# Nanobody mutations at a helical face of Mini-ribonuclease 3

The target, Mini-ribonuclease 3 from a Clostridiales bacterium, presents a mostly helical site where leucine, isoleucine and phenylalanine lie beside several glutamates. A binder must cover the nonpolar surface without stripping water from charged groups that find no new partner. None of these nanobodies has been made or assayed; all structures and binding outcomes are computed.

Target sequence: MKEYSPLELAFLGDAIHTLFVREYVLENFNKPMNEIHRICSHYCSATHQSEVLANLTLTDDEAEIVRRARNAKAKHTAKNAEVKDYKFATAFEALIAYLSLNGKEERLQEVLHLSVK

Starting nanobody: QVQLQESGGGLVQPGGSLRLSCAASGFTFLLMYFRWYRQAPGEEREFVAFITSLFGVTNYADSVKGRFTISRDNGKNTLYLQMNSLKPEDTAVYFCVAYYSPNKKSWGQGTQVTVSS

Modelled complex:
């Protein structure tokens, strides 16, 4: 399996989390599409992802991936989010991809569902 | 609600091959992960094979390694178990199991595989 950098993991994890959130919102909300987009934007926001990560109890391997992703350099600046939230959101997304690529399916499901609780 | 339909079971001579299928519906197939289990008469249900969501990482029971291959076709929403070099001890009802939420899973109704001279 290719070994991805923390930013590459976050790149993949963004897609994974977005896919999950979209399916979750469509399944659980009976709303017009403009409202569906707004709800999805909330769950996928840097602020929300940061809050979810802050409330997780991490295993040692998870904590290492999170630490590396928080400390990774990024060329992108999020105009509507604090720098802390952006770094934590990147780490949350990297964690999602890490769990998926390493076959940690039960933990992945747990983390994903906590993100919409 | 996730629904599963197995097919492809039957009677085969030792050394033969069968391909089991499990068609899944009712949830985003890409986000589900799967196991195959089998149960012989009078015995406990036994793990056979596992495949992850998204990237399809696999794992097998020792008794079937090298003979059985689990796979998924995300375009057809179908899980497969290719069974080669079949032995009489592989005789069992085979079940697919889909996992799509913490503590939630769906079982197929099973398909009979009989390996006999």
């Amino acid at each position: 399996m290719k070994e991805y950098s923390p930013l590459e993991l976050a790149f993949l994890g963004d897609a994974i989390h977005t896919l999950f959130v979209r399916e979750y919102v469509l399944e659980n909300f009976n709303k017009p599409m403009n409202e569906i987009h707004r709800i999805c934007s909330h769950y996928c926001s840097a602020t929300h992802q940061s809050e979810v990560l802050a409330n997780l109890t991490l295993t040692d391997d998870e904590a290492e991936i999170v630490r590396r992703a928080r400390n990774a350099k990024a060329k992108h600046t999020a105009k509507n989010a604090e720098v802390k939230d952006y770094k934590f959101a990147t780490a949350f997304e990297a964690l999602i991809a890490y769990l998926s690529l390493n076959g940690k399916e039960e933990r992945l499901q747990e983390v994903l569902h906590l993100s919409v609780k | 609600q996730v629904q599963l339909q197995e097919s492809g079971g039957g009677l085969v001579q030792p050394g033969g091959s069968l391909r089991l299928s499990c068609a899944a519906s009712g949830f985003t197939f890409l986000l589900m992960y799967f196991r195959w289990y089998r149960q012989a008469p009078g015995e406990e249900r036994e793990f056979v094979a596992f495949i992850t969501s998204l990237f399809g990482v696999t794992n097998y029971a020792d008794s079937v390694k090298g003979r059985f291959t689990i796979s998924r076709d995300n375009g057809k929403n179908t899980l497969y178990l290719q069974m080669n070099s079949l032995k009489p001890e592989d005789t069992a009802v085979y079940f697919c199991v889909a996992y799509y939420s913490p503590n939630k899973k769906s079982w197929g109704q099973g398909t009979q595989v009989t390996v006999s001279s």

Numbering is sequential along each chain, not by an antibody scheme. All mutations are in the binder, and each design is built on and compared with the best so far, the working design.

## S101G

S101G reads as a non-event for predicted binding. This CDR3 serine only grazes target Q109 and H113, as does glycine, so its side chain appears to contribute little. The starting nanobody remains the working design.

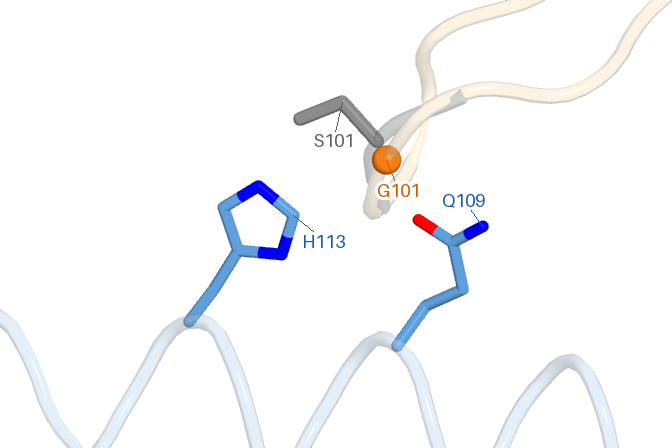
S101G beside target Q109 and H113, with the old side chain in gray, the new in orange and target residues in blue. Throughout, dashed lines are the polar contacts of just the one model drawn; some don't hold up in repeat predictions, and the text doesn't count them.

## F27Y+R35L

Variant F27Y+R35L behaves in the model as a severely compromised binder. In CDR1, F27 rests against target E23 and R35 lies at the fringe of target E106. The variant cannot be placed reliably, leaving no new contacts to interpret. Either the added hydroxyl or the lost positive charge could be responsible.

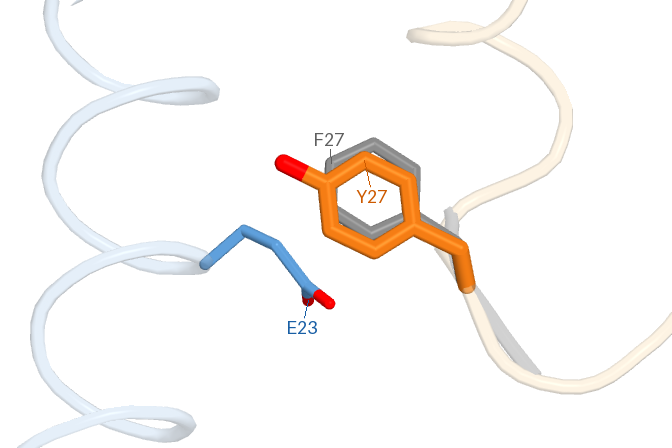
F27Y near target E23, with the variant laid onto the earlier design's pose.

## F50Q+S101H

Against the working design, F50Q+S101H likely wins on predicted binding. In CDR2, F50 lies against target E105, whereas Q50 only brushes target G103. In CDR3, H101 settles against target H113, which serine merely grazed. CDR1 also shifts: F27 and F29 gain target E27 and F29 gains target E23, while T28 loses its hydrogen bond and packing with E23, and L31 leaves target L19.

Removing a nonpolar ring from beside a carboxylate may help, as may the histidine packing, but this design cannot separate them. Both mutations are carried forward.

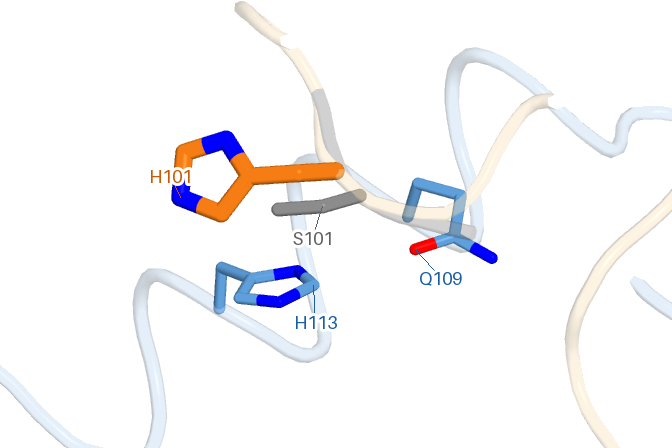
S101H beside target Q109 and H113.

## L31F

L31F comes out as a gain for predicted binding. In the working design, this CDR1 leucine packs against target F20. Phenylalanine keeps that contact and the backbone hydrogen bond to target Q109, and also reaches target I16, L19 and L112. The larger ring probably fills a hydrophobic patch that leucine only partly covers. The backbones of binder Y99 and H101 now bond to Q109 as well. L31F joins the working design.

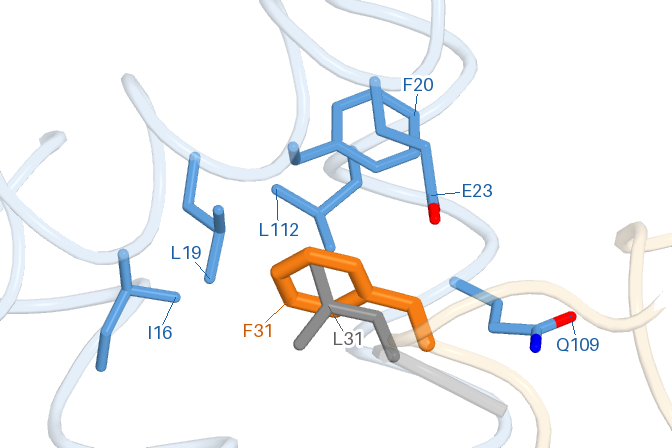
L31F among target I16, L19, F20, E23, Q109 and L112.

## F55G

Variant F55G is modelled as a much weaker binder. F55 in CDR2 covers target I16, S100 and L101, and with glycine no dependable binding geometry emerges. The ring likely serves as a hydrophobic anchor, although glycine may also loosen the loop.

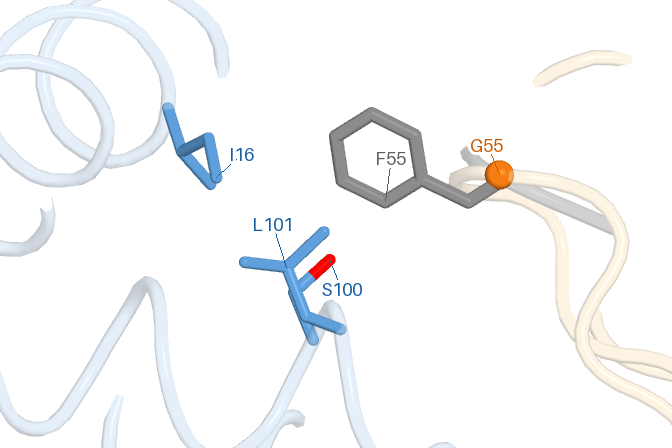
F55G near target I16, S100 and L101, with the variant laid onto the earlier design's pose.

## S53H

Against the working design, S53H is predicted to lose heavily. S53 in CDR2 hydrogen-bonds to target E105 through both backbone and side chain. Histidine holds no stable contact, and binder P102 loses its packing against target E110. A small hydroxyl seems suited to cradling the carboxylate at a distance that a bulky ring cannot adopt.

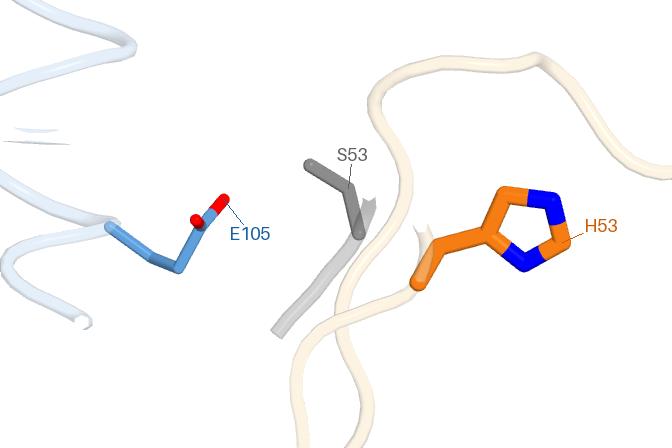
S53H beside target E105.

## H101S

The reversion H101S leaves predicted binding essentially unchanged. Serine preserves both the backbone hydrogen bond to target Q109 and the packing against target H113. Histidine is thus dispensable in this background, which hints that F50Q mattered more in the earlier pair. The working design keeps H101.

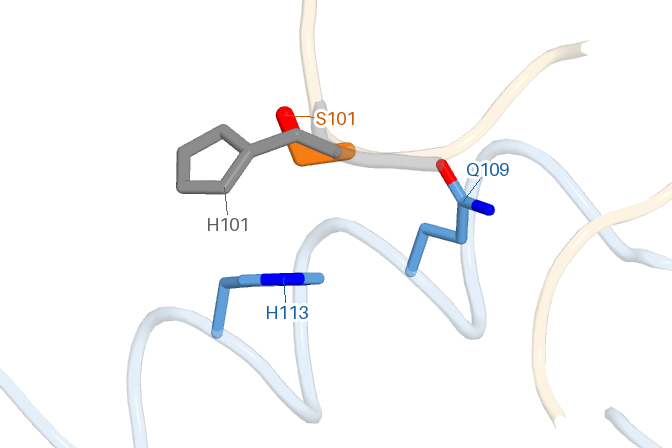
H101S beside target Q109 and H113.

## T52S

Variant T52S behaves computationally as an improved binder. In CDR2, threonine contacts target G103 and E105, while serine contacts only E105. Losing a contact does not itself explain the gain; possibly the missing methyl group lets the loop sit more comfortably. T52S is carried forward.

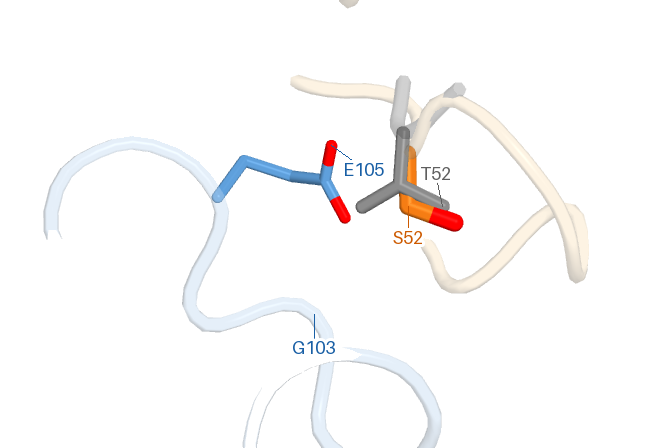
T52S beside target G103 and E105.

## M32Y+P102R

Against the working design, M32Y+P102R is expected to lose by a wide margin. M32 in CDR1 skims target Q109, and tyrosine makes no lasting contact. In CDR3, P102 packs against target Q109 and H113; arginine keeps H113 and adds a backbone hydrogen bond to it, but leaves Q109. Binder Y99 and H101 also lose their backbone bonds to Q109. Added bulk at 32 or lost proline rigidity could each displace CDR3.

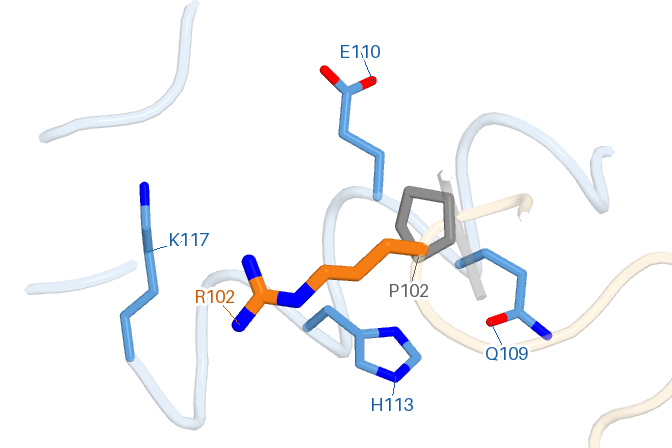
P102R near target Q109, E110, H113 and K117.

## T28N+Y99V

T28N+Y99V amounts to no real change in predicted binding. N28 in CDR1 gives up threonine's marginal contact with target E23, while V99 in CDR3 keeps tyrosine's backbone hydrogen bond to target Q109, an interaction that needs no ring. Elsewhere, binder R35 forms a salt bridge with target E106, Q50 meets target E105, and F29 leaves target E23. Neither mutation is retained.

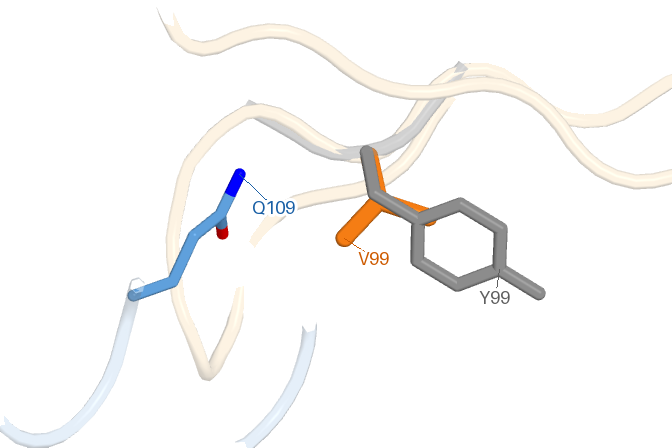
Y99V beside target Q109.

## F31Y

Variant F31Y is predicted to be a greatly compromised binder. Tyrosine preserves the packing against target I16, L19, F20 and L112 and the backbone bond to target Q109. It even adds hydrogen bonds to the backbone of I16 and F20, so the contacts alone do not explain the loss. Plausibly, burying a hydroxyl here costs more than it returns, since helical backbone groups usually have partners already.

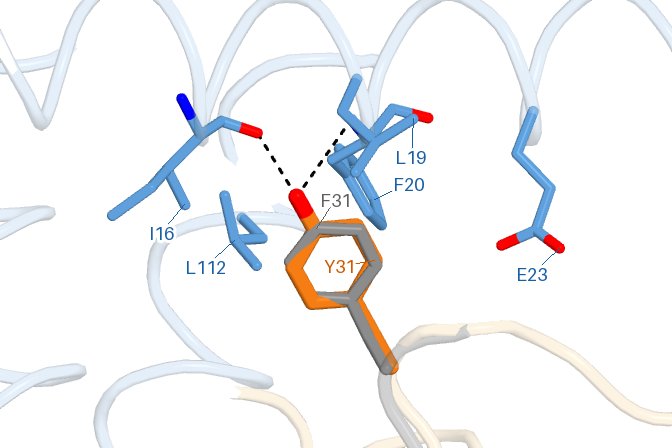
F31Y among target I16, L19, F20, E23 and L112.

## H101S with S52 in place

Against the working design, which now includes T52S, H101S likely ties on predicted binding. Serine again matches histidine in its backbone bond to target Q109 and its packing against target H113, supporting a minor role for the imidazole. H101 stays.

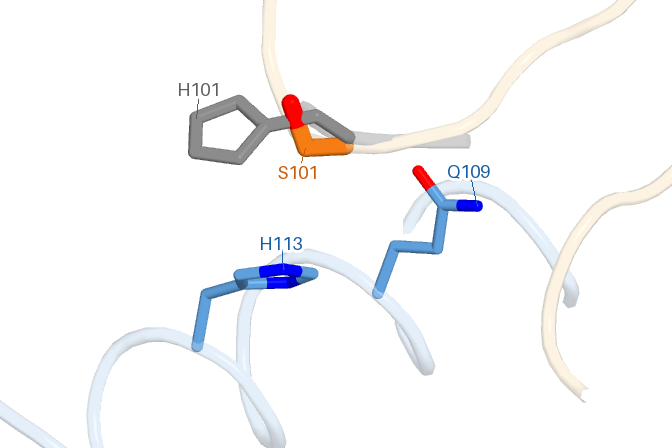
H101S next to target Q109 and H113.

## R35Y

R35Y registers as a large loss for predicted binding. R35 makes only glancing contact with target E106, and tyrosine makes none that persists. Binder Y99 moves against E106, the backbone bonds from Y99 and H101 to target Q109 disappear, and P102 leaves Q109. Arginine may support the CDR3 arrangement or offset the nearby acidic charge. Either role would also fit the result for F27Y+R35L.

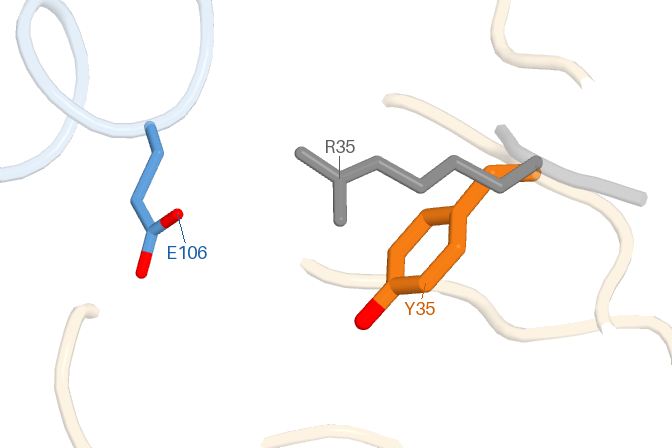
R35Y near target E106.

## Y33F

Variant Y33F behaves in the model as an equivalent binder. Both CDR1 rings lie against target E105, E106 and Q109, so the hydroxyl appears unnecessary. Binder R35 gains packing and a salt bridge with E106, without evident net benefit. The working design keeps Y33.

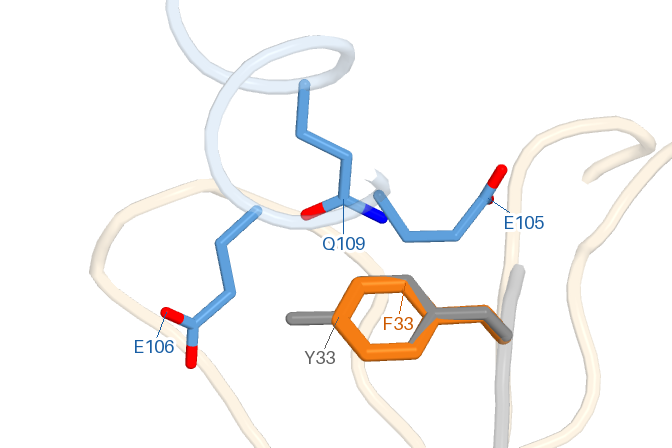
Y33F against target E105, E106 and Q109.

## L54G

Against the working design, L54G is predicted to lose badly. L54 in CDR2 packs against target I16, whereas glycine only skirts target E105. Binder Q50 also loses a hydrogen bond it has been making to the backbone of target G103. As at position 55, removing the side chain probably uncovers nonpolar surface and slackens the loop.

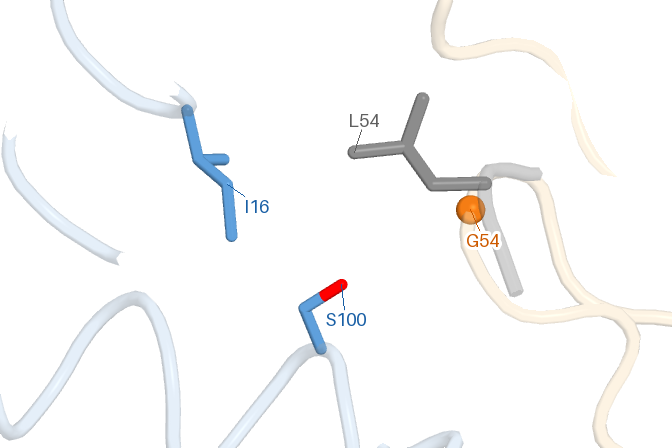
L54G near target I16 and S100.

## Y33W+H101D

Y33W+H101D counts as a loss for predicted binding. Tryptophan retains tyrosine's contacts with target E105, E106 and Q109. Aspartate loses the backbone bond to Q109 and hardly reaches target H113. The bonds from binder Q50 to target G103 and from binder Y99 to Q109 also go, although R35 gains a salt bridge with target E106. A negative charge near this acidic face could be at fault, but so could the larger ring.

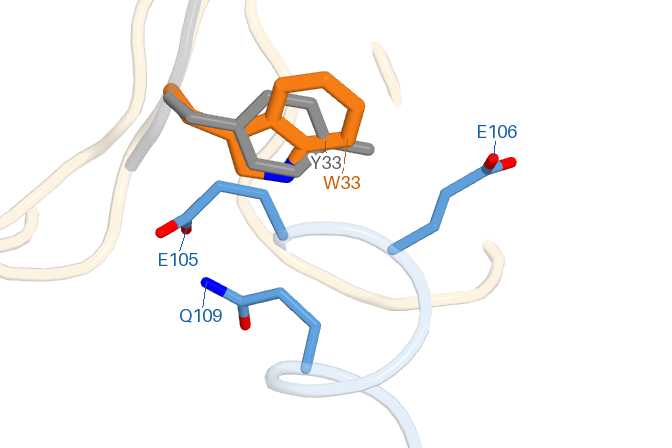
Y33W against target E105, E106 and Q109.

## V57W

Variant V57W is modelled as a far poorer binder. V57 in CDR2 rests on target G103. Tryptophan keeps that contact, extends to target M1 and L101, and hydrogen-bonds to the L101 backbone, but binder Q50 loses its bond to G103. The indole may crowd this target loop and unsettle CDR2 despite touching more surface.

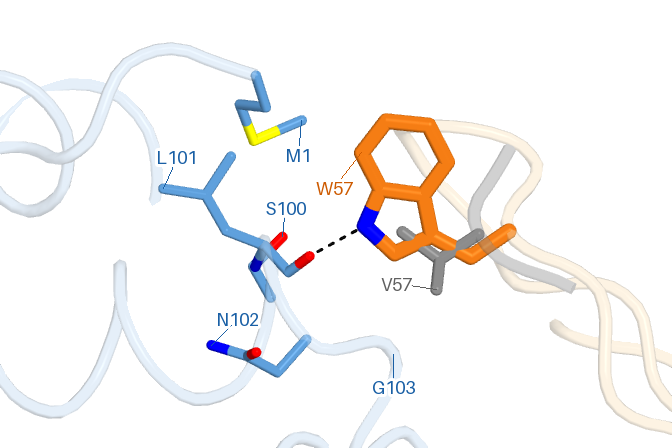
V57W near target M1, S100, L101, N102 and G103.

## Y99F

Against the working design, Y99F is expected to tie on binding. Phenylalanine keeps the backbone hydrogen bond to target Q109, as valine does, suggesting that this CDR3 position acts mainly through its main chain. Y99 is kept.

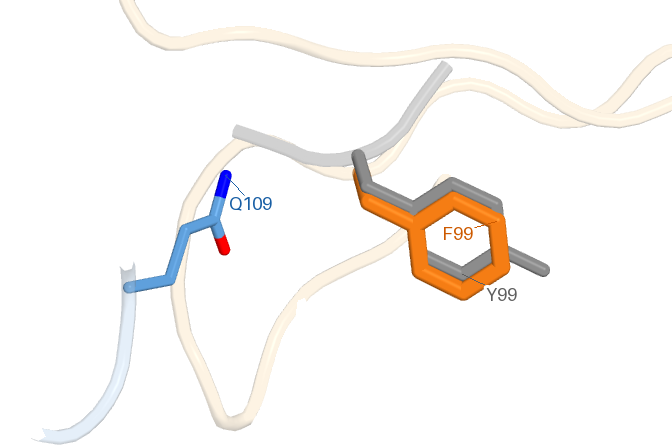
Y99F beside target Q109.

## Y33L

Y33L emerges as a major loss for predicted binding. Leucine holds target E105 but releases target E106 and Q109, and binder Y99 and H101 lose their backbone bonds to Q109. New packing and a salt bridge between binder R35 and E106 do not compensate. Because phenylalanine is tolerated, a broad, flat ring seems to be the requirement.

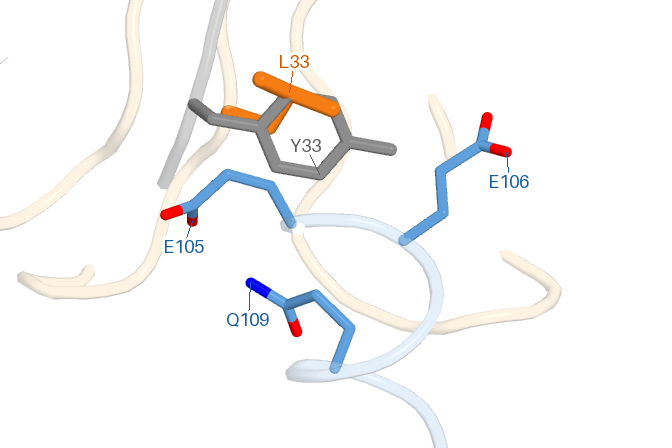
Y33L near target E105, E106 and Q109.

## The final design

The best design combines L31F+F50Q+T52S+S101H. It is predicted to bind far better than the starting nanobody, with a confidently modelled interface.

Final sequence: QVQLQESGGGLVQPGGSLRLSCAASGFTFLFMYFRWYRQAPGEEREFVAQISSLFGVTNYADSVKGRFTISRDNGKNTLYLQMNSLKPEDTAVYFCVAYYHPNKKSWGQGTQVTVSS

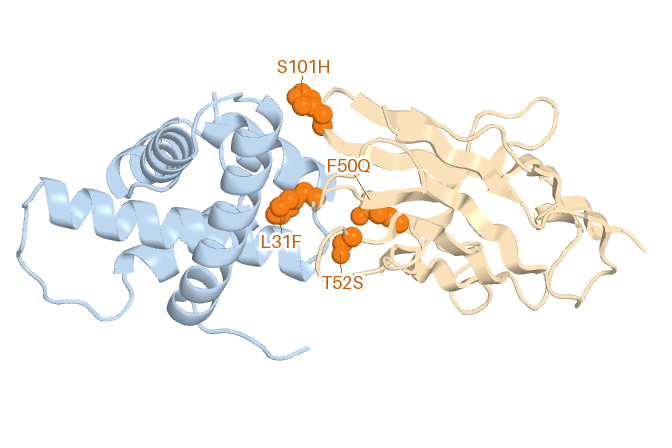
The final complex, with the target in pale blue, the binder in pale orange and side chains that differ from the start as orange spheres.

## What the target wants from a binder

The predictions favor hydrophobic cover for the nonpolar surface: phenylalanine at binder position 31 against target I16, L19, F20 and L112, with L54 and F55 around target I16 and F55 extending to target L101. Around target E105, they favor serines at binder positions 52 and 53, the latter supplying hydrogen bonds, and tyrosine or phenylalanine at 33. Binder Q50 and the compact V57 suit the loop at target G103, and R35 is best retained near target E106.

Target Q109 is held by backbone bonds from binder positions 31, 99 and 101; the CDR3 bonds vanish in several designs predicted to be weaker. Side chains matter less at 99, and serine does as well as histidine at 101.

The predictions disfavor a hydroxyl on the ring at 31, glycine at 54 or 55, leucine at 33, and bulky rings at 35, 53 or 57. An added hydrogen bond or salt bridge is not enough to improve predicted binding at this site, particularly when existing contacts are displaced.